# Side-chain swaps in a minibinder against an Elizabethkingia heat-shock protein

A glycine, with no side chain to shield its backbone, sits in the strand at the centre of this binding site. The target is a heat-shock protein from Elizabethkingia, or possibly one domain of it, and the binder is an 87-residue minibinder.

Target sequence: MKRILPVITLMVLMMSTTGCTTTQNLNTGLQRKWMLISMKEFSKDELMHAQAAVDLTSKDGKVSGYTAFMGCNNLSFRLNEKTGNKVSVSRVSGTKMFCPNHLDLENQFISLFPTMNSYSVEGHFLTLTNNNGDKMKFVAADWD

Starting binder: PEIIEFDDFRVKIIRPAQFSVVLKFLPAPDETEEAPRGVMINWGVDYNEDENTADLELDVSYRDRDGRRRREHYEYDLDLNQPDDDN

This is the structural model for those sequences.
């Protein structure tokens, strides 16, 4: 007695092909360069002098497509968007040189940024939050 | 491993919170606290959110006490469920 494989196999193959394209692009409102204006105890002036920024303008959204800079070393990361304005940061990489300035800012950013899991965009402002209630606030670099 | 020792400096691996890893330079024991010169670390972390673990890779380039350029590679599997208290 032969098993009825053709119909079940076709149904399984169709199901296997429907789930493979959900992580390619960020929401267009998110795909900007964002200047950091609030994190922990750092003043806006300190953040401006460091040129602290997260750049989400990568065209393809791949593993190393997004970058950050906190005044010294170059950082790269993956950002995945999930439903309900959720995000995850993964595969963080970069350089580590000793820097006479901004070392504390960079270390605290590296400590905090990967813990962010939720975002809100209101006009030209981005807010990231985590489950501890920590916040990072940004303004779009292309806004005067 | 929490600390990697080199001739003139140390690198401390810190887990300040779940899902994060920070690297710090420390002076070698018996050294004056000075910034290490000519040291470059290329580092990467791949987080496993479900298990709260991290694969950390380091490629450390430095000049030893004989003036030779050295390059050393390190890999760690880190458990992030008990973050370090000391940053």

The binder's fourth strand starts out paired with the backbone of target Val92, Gly94 and Lys96. Nearby binder residues reach the target's Phe98 loop and the helical stretch around its Ser111.

Every structure here, and every gain, loss or lack of change, is estimated by computation rather than measured. Each variant carries swaps in the binder and is compared with the reference, the best design so far.

## Tryptophan 43 to tyrosine

Swapping tryptophan 43 to tyrosine makes the modelled interaction stronger. From the fourth strand, tryptophan reaches target Leu75, Val92, Thr95 and Ile110. Tyrosine gives these up and lies against target Ser93, Gly94 and Lys96, keeping the backbone bond to Gly94.

Binder Tyr47 also gains a backbone hydrogen bond with target Ser90, so the smaller ring may let the strands pair further along. This variant becomes the reference.

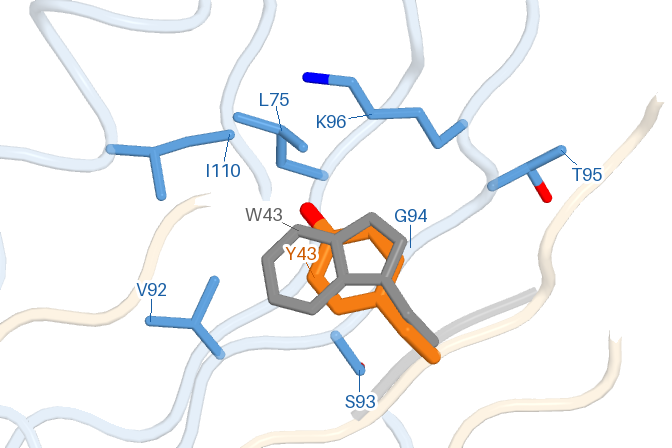
Tryptophan 43 (gray) to tyrosine (orange), with target residues in blue, including Ser93, Gly94 and Lys96. The close-ups each come from a single predicted structure, whose polar contacts are dashed; the text follows the consensus of the predictions, so the two can differ.

## Isoleucine 41 to valine, tyrosine 43 to phenylalanine

With isoleucine 41 to valine and tyrosine 43 to phenylalanine, the modelled interaction gets much weaker. In the reference, these positions pair with the backbone of target Lys96 and Gly94, but the variant cannot be placed reliably. Only a methyl and a hydroxyl are removed, and their effects cannot be separated.

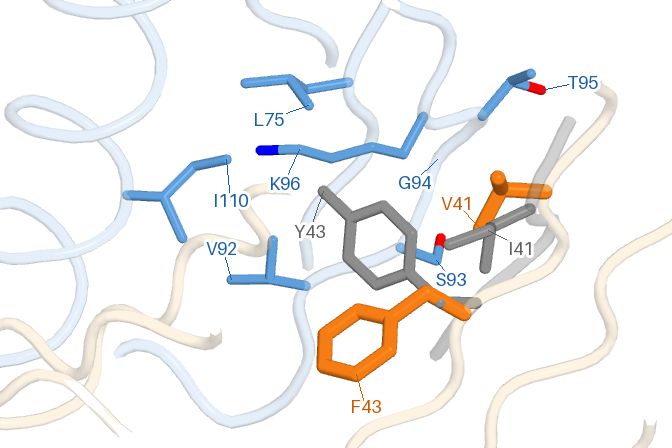
Isoleucine 41 to valine and tyrosine 43 to phenylalanine, laid onto the earlier pose beside target Gly94 and Lys96.

## Phenylalanine 19 to tyrosine, aspartate 46 to leucine

Changing phenylalanine 19 to tyrosine and aspartate 46 to leucine weakens the modelled interaction sharply. Loop residue 19 leaves target Thr115 and only grazes Val89 and Val92, while leucine cannot form aspartate's salt bridge to target Arg91. Binder Ser20 and Val22 also lose target Ser111. Either swap could be responsible.

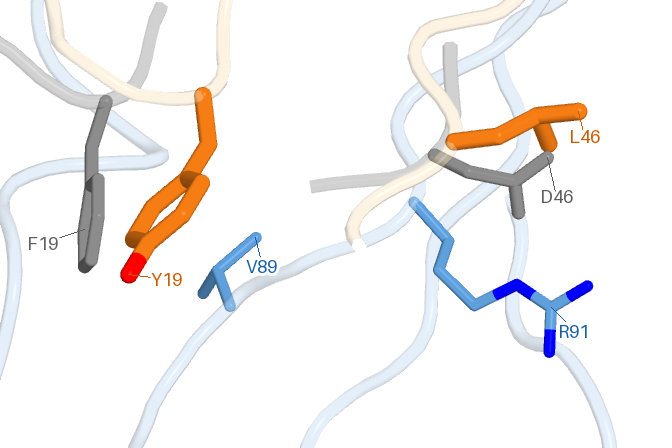
Phenylalanine 19 to tyrosine and aspartate 46 to leucine near target Val89 and Arg91, with the old binder laid onto the new pose.

## Aspartate 46 to glutamine

On its own, aspartate 46 to glutamine leaves the modelled interaction far weaker. Aspartate pairs with target Arg91, whereas the glutamine variant has no dependable pose. Glutamine is polar but neutral, which suggests that the negative charge matters here, consistent with the leucine variant.

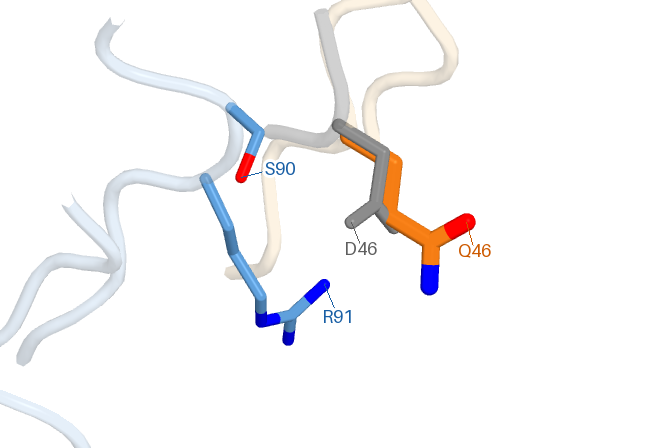
Aspartate 46 to glutamine, laid onto the earlier pose beside target Ser90 and Arg91.

## Asparagine 48 to tyrosine

The modelled interaction becomes much weaker on swapping asparagine 48 to tyrosine. This fourth-strand asparagine has no consistent target contact, yet replacing it leaves the binder's placement uncertain. The contacts do not explain the loss.

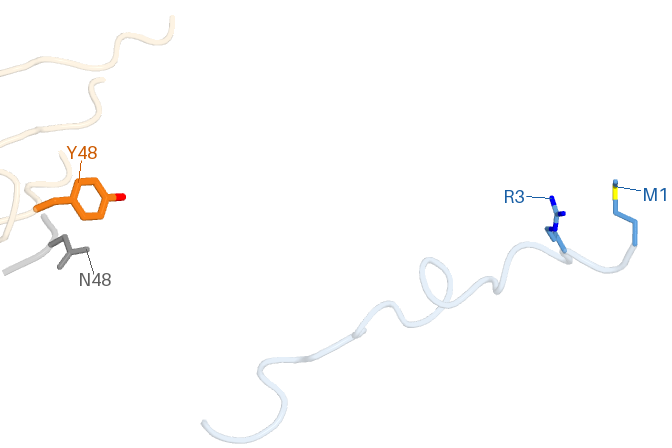
Asparagine 48 to tyrosine, with target Met1 and Arg3.

## Phenylalanine 19 to glycine

Phenylalanine 19 to glycine gives a stronger modelled interaction. The ring rests on target Thr115, which glycine hardly reaches, so direct contact does not account for the gain. A more flexible loop may settle more easily beside the target helix. Gly19 joins Tyr43 in the reference.

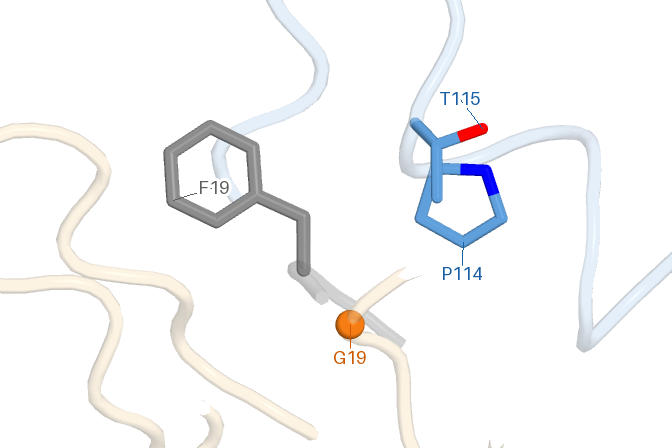
Phenylalanine 19 to glycine beside target Pro114 and Thr115.

## Serine 20 to methionine

Swapping serine 20 to methionine greatly weakens the modelled interaction. This loop serine sits against target Ser111 and Pro114 and hydrogen-bonds to the Ser111 backbone. With methionine no reliable pose emerges, plausibly because it lacks the hydroxyl and needs more room.

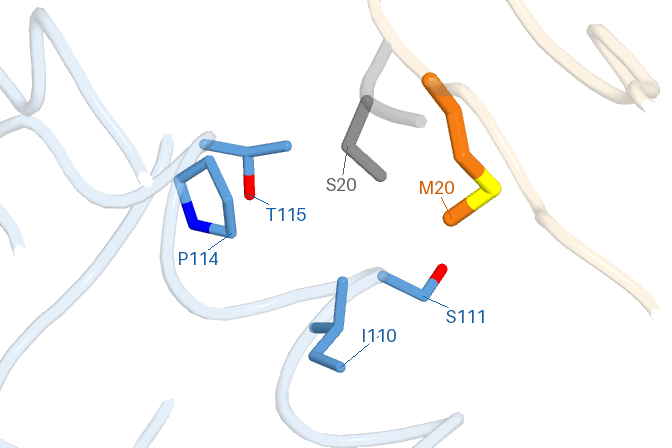
Serine 20 to methionine, laid onto the earlier pose near target Ser111 and Pro114.

## Proline 36 to leucine, tyrosine 43 to tryptophan

Together, proline 36 to leucine and tyrosine 43 to tryptophan make the modelled interaction much weaker. Leucine meets target Phe98 more fully than the loop proline does, and tryptophan again reaches target Val92 and Ile110. However, binder Pro16, Gln18 and Val22 lose contacts along the target helix. Tryptophan is the likelier cause, given the earlier single swap at position 43.

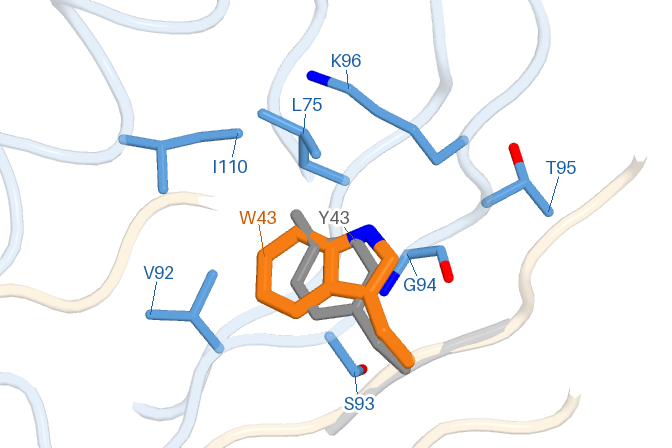
Tyrosine 43 to tryptophan, with target residues including Val92, Gly94 and Ile110.

## Leucine 23 to glutamate

A far weaker modelled interaction follows from leucine 23 to glutamate. This third-strand residue hydrogen-bonds through its backbone to target Lys96, and the variant has no trustworthy placement. Glutamate could make the same bond, so the charged side chain may instead unsettle the binder's own packing.

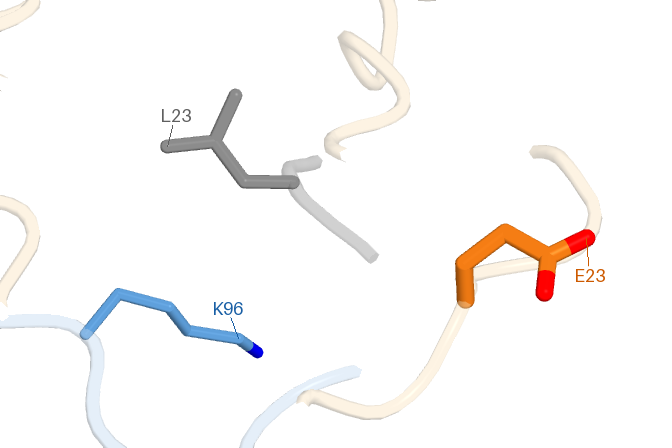
Leucine 23 to glutamate, laid onto the earlier pose beside target Lys96.

## Proline 36 to leucine, glutamate 49 to tryptophan

With proline 36 to leucine and glutamate 49 to tryptophan, the modelled interaction gets stronger. Loop residue 49 trades a salt bridge with target Lys82 for a hydrogen bond to the target's Val89 backbone and packing against its Pro114 and Thr115. An indole suits this spot, offering both an NH donor and a broad nonpolar face.

Binder Leu36 and Glu33 now lean on target Phe98 in place of binder Ala35. Binder Asn42 gains a hydrogen bond to target Thr95, and binder Tyr43 shifts its packing from that threonine to target Val92. Neither swap is tested alone, and both enter the reference.

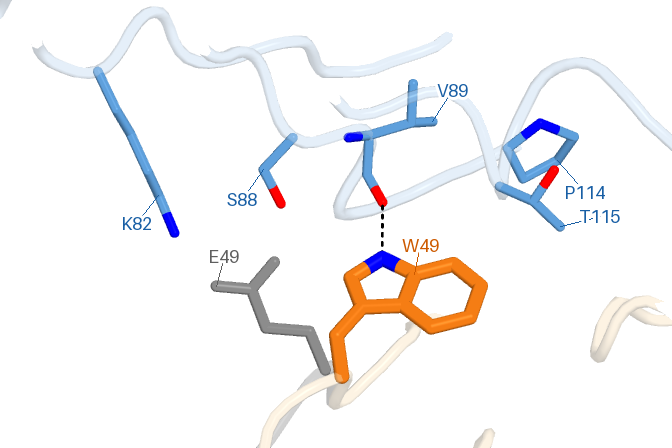
Glutamate 49 to tryptophan near target Lys82, Val89, Pro114 and Thr115.

## Leucine 36 to phenylalanine, asparagine 42 to lysine

Leucine 36 to phenylalanine, combined with asparagine 42 to lysine, weakens the modelled interaction by a wide margin. Residue 36 still meets target Phe98, but lysine loses the hydrogen bond to target Thr95 and only skims the strand. Binder Leu23 also loses its bond to target Lys96. These lost bonds may explain the drop, though either swap could contribute.

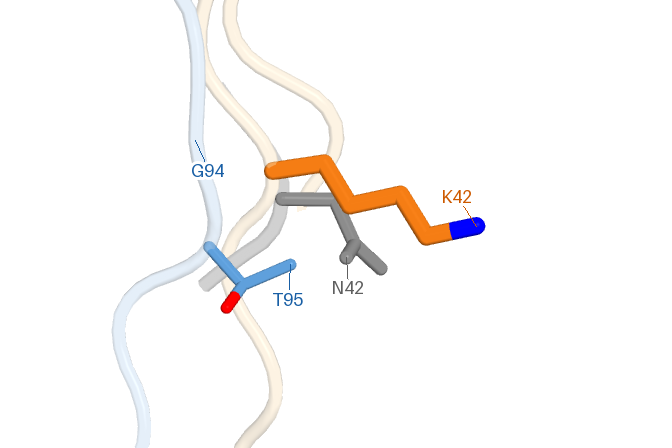
Asparagine 42 to lysine beside target Gly94 and Thr95.

## Valine 21 to isoleucine, glutamate 33 to lysine

The modelled interaction is weaker after valine 21 to isoleucine and glutamate 33 to lysine. Both loop positions keep their partners, with 21 grazing target Ile110 and 33 resting on target Phe98. Binder Ser20 gains helix contacts, but binder Met40 and Asn42 lose target Thr95, so the cost may be indirect.

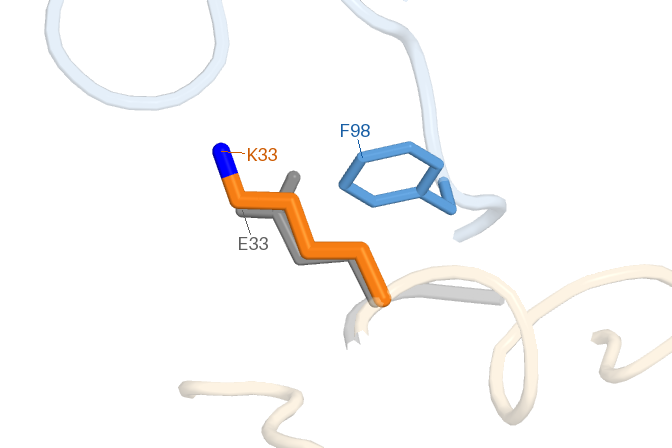
Glutamate 33 to lysine beside target Phe98.

## Valine 22 to histidine, phenylalanine 25 to tryptophan

Changing valine 22 to histidine and phenylalanine 25 to tryptophan weakens the modelled interaction. Both lie in the third strand. Valine fits against target Asn107, Ile110 and Ser111, of which histidine keeps only Ser111. Tryptophan adds target Lys96 to Met97 and Phe98. The lost helix packing may outweigh that addition, but neither swap is isolated.

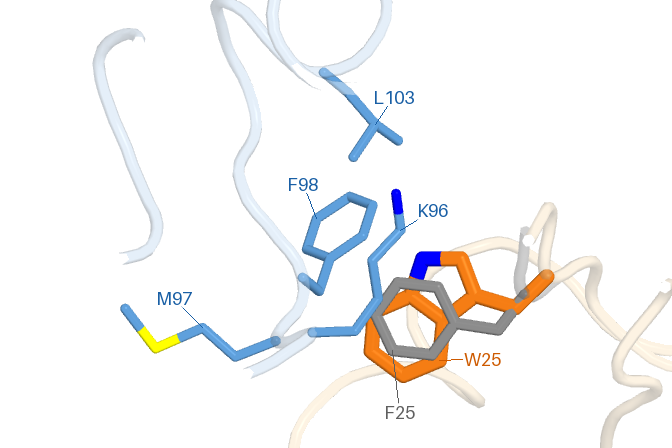
Phenylalanine 25 to tryptophan near target Lys96, Met97 and Phe98.

## Phenylalanine 25 to leucine

Phenylalanine 25 to leucine leaves the modelled interaction essentially unchanged. Leucine keeps target Met97 and gives up Phe98, suggesting that a nonpolar side chain without a ring is enough here. The reference retains Phe25.

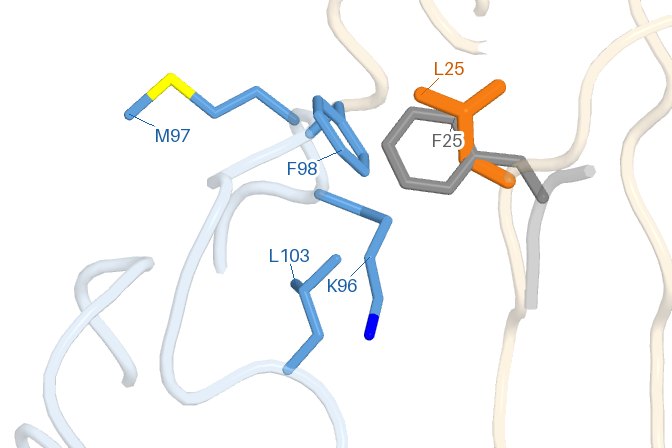
Phenylalanine 25 to leucine near target Met97 and Phe98.

## Valine 21 to leucine

The modelled interaction holds about steady with valine 21 to leucine. Either side chain only brushes the target helix near Ile110, which may explain the tolerance, although binder Val22 loses some helix packing. The swap is not carried forward.

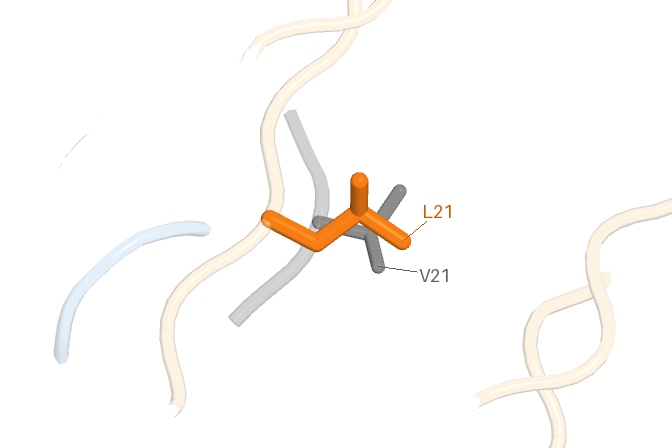
Valine 21 to leucine, with no target residue close enough to draw.

## Isoleucine 41 to tyrosine

Swapping isoleucine 41 to tyrosine makes the modelled interaction much weaker. The pose changes, and residue 41 pairs with target Gly94 instead of Lys96, taking over the contacts of binder Tyr43. A second aromatic residue on this stretch may encourage a poorer alignment of the strands.

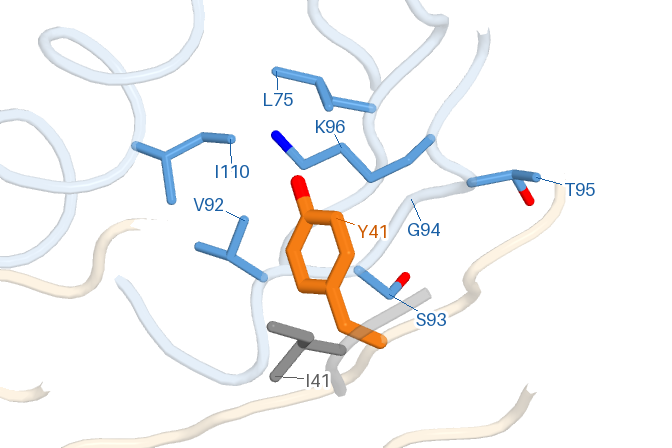
Isoleucine 41 to tyrosine along target Val92 to Lys96, with the old binder laid onto the new pose.

## Tyrosine 47 to serine

With tyrosine 47 to serine, the modelled interaction weakens steeply. Tyrosine pairs with the backbone of target Ser90 and lies against target Pro114, whereas serine makes no lasting contact. The ring probably holds this end of the fourth strand where its backbone can bond.

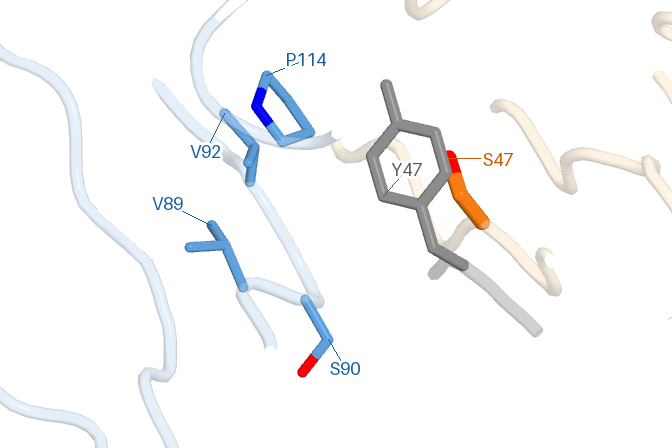
Tyrosine 47 to serine near target Ser90 and Pro114.

## The final reference

The best design combines tryptophan 43 to tyrosine, phenylalanine 19 to glycine, proline 36 to leucine and glutamate 49 to tryptophan. Its modelled interaction is much stronger than the starting binder's, and its interface is predicted with confidence.

Final binder: PEIIEFDDFRVKIIRPAQGSVVLKFLPAPDETEEALRGVMINYGVDYNWDENTADLELDVSYRDRDGRRRREHYEYDLDLNQPDDDN

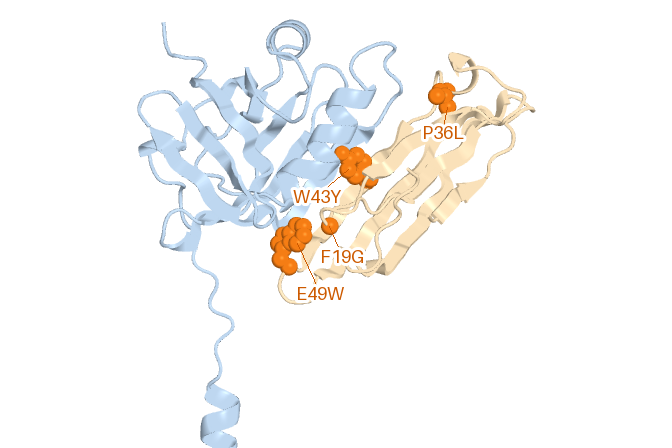
The final complex, with the target pale blue, the binder pale orange and side chains that differ from the start as orange spheres.

## What this target wants from a binder

The predictions favor an extended strand pairing, with binder Ile41, Tyr43, Val45 and Tyr47 bonded to the backbone of target Lys96, Gly94, Val92 and Ser90, respectively. Along this strand they prefer tyrosine over tryptophan at 43, a negative charge at 46 for target Arg91, and a ring at 47 against target Pro114.

At the target helix, they favor glycine at binder position 19, a small hydrogen-bond donor at 20 and probably a compact nonpolar residue at 22. Binder Leu36 and Trp49 are favored as a pair, covering target Phe98 at one end of the site and Pro114 and Thr115 at the other. Binder positions 21 and 25 tolerate leucine.

The predictions argue against a bulky aromatic at binder position 41 or 48, a neutral residue at 46, a small one at 47, a long one at 20 and a negative charge at 23.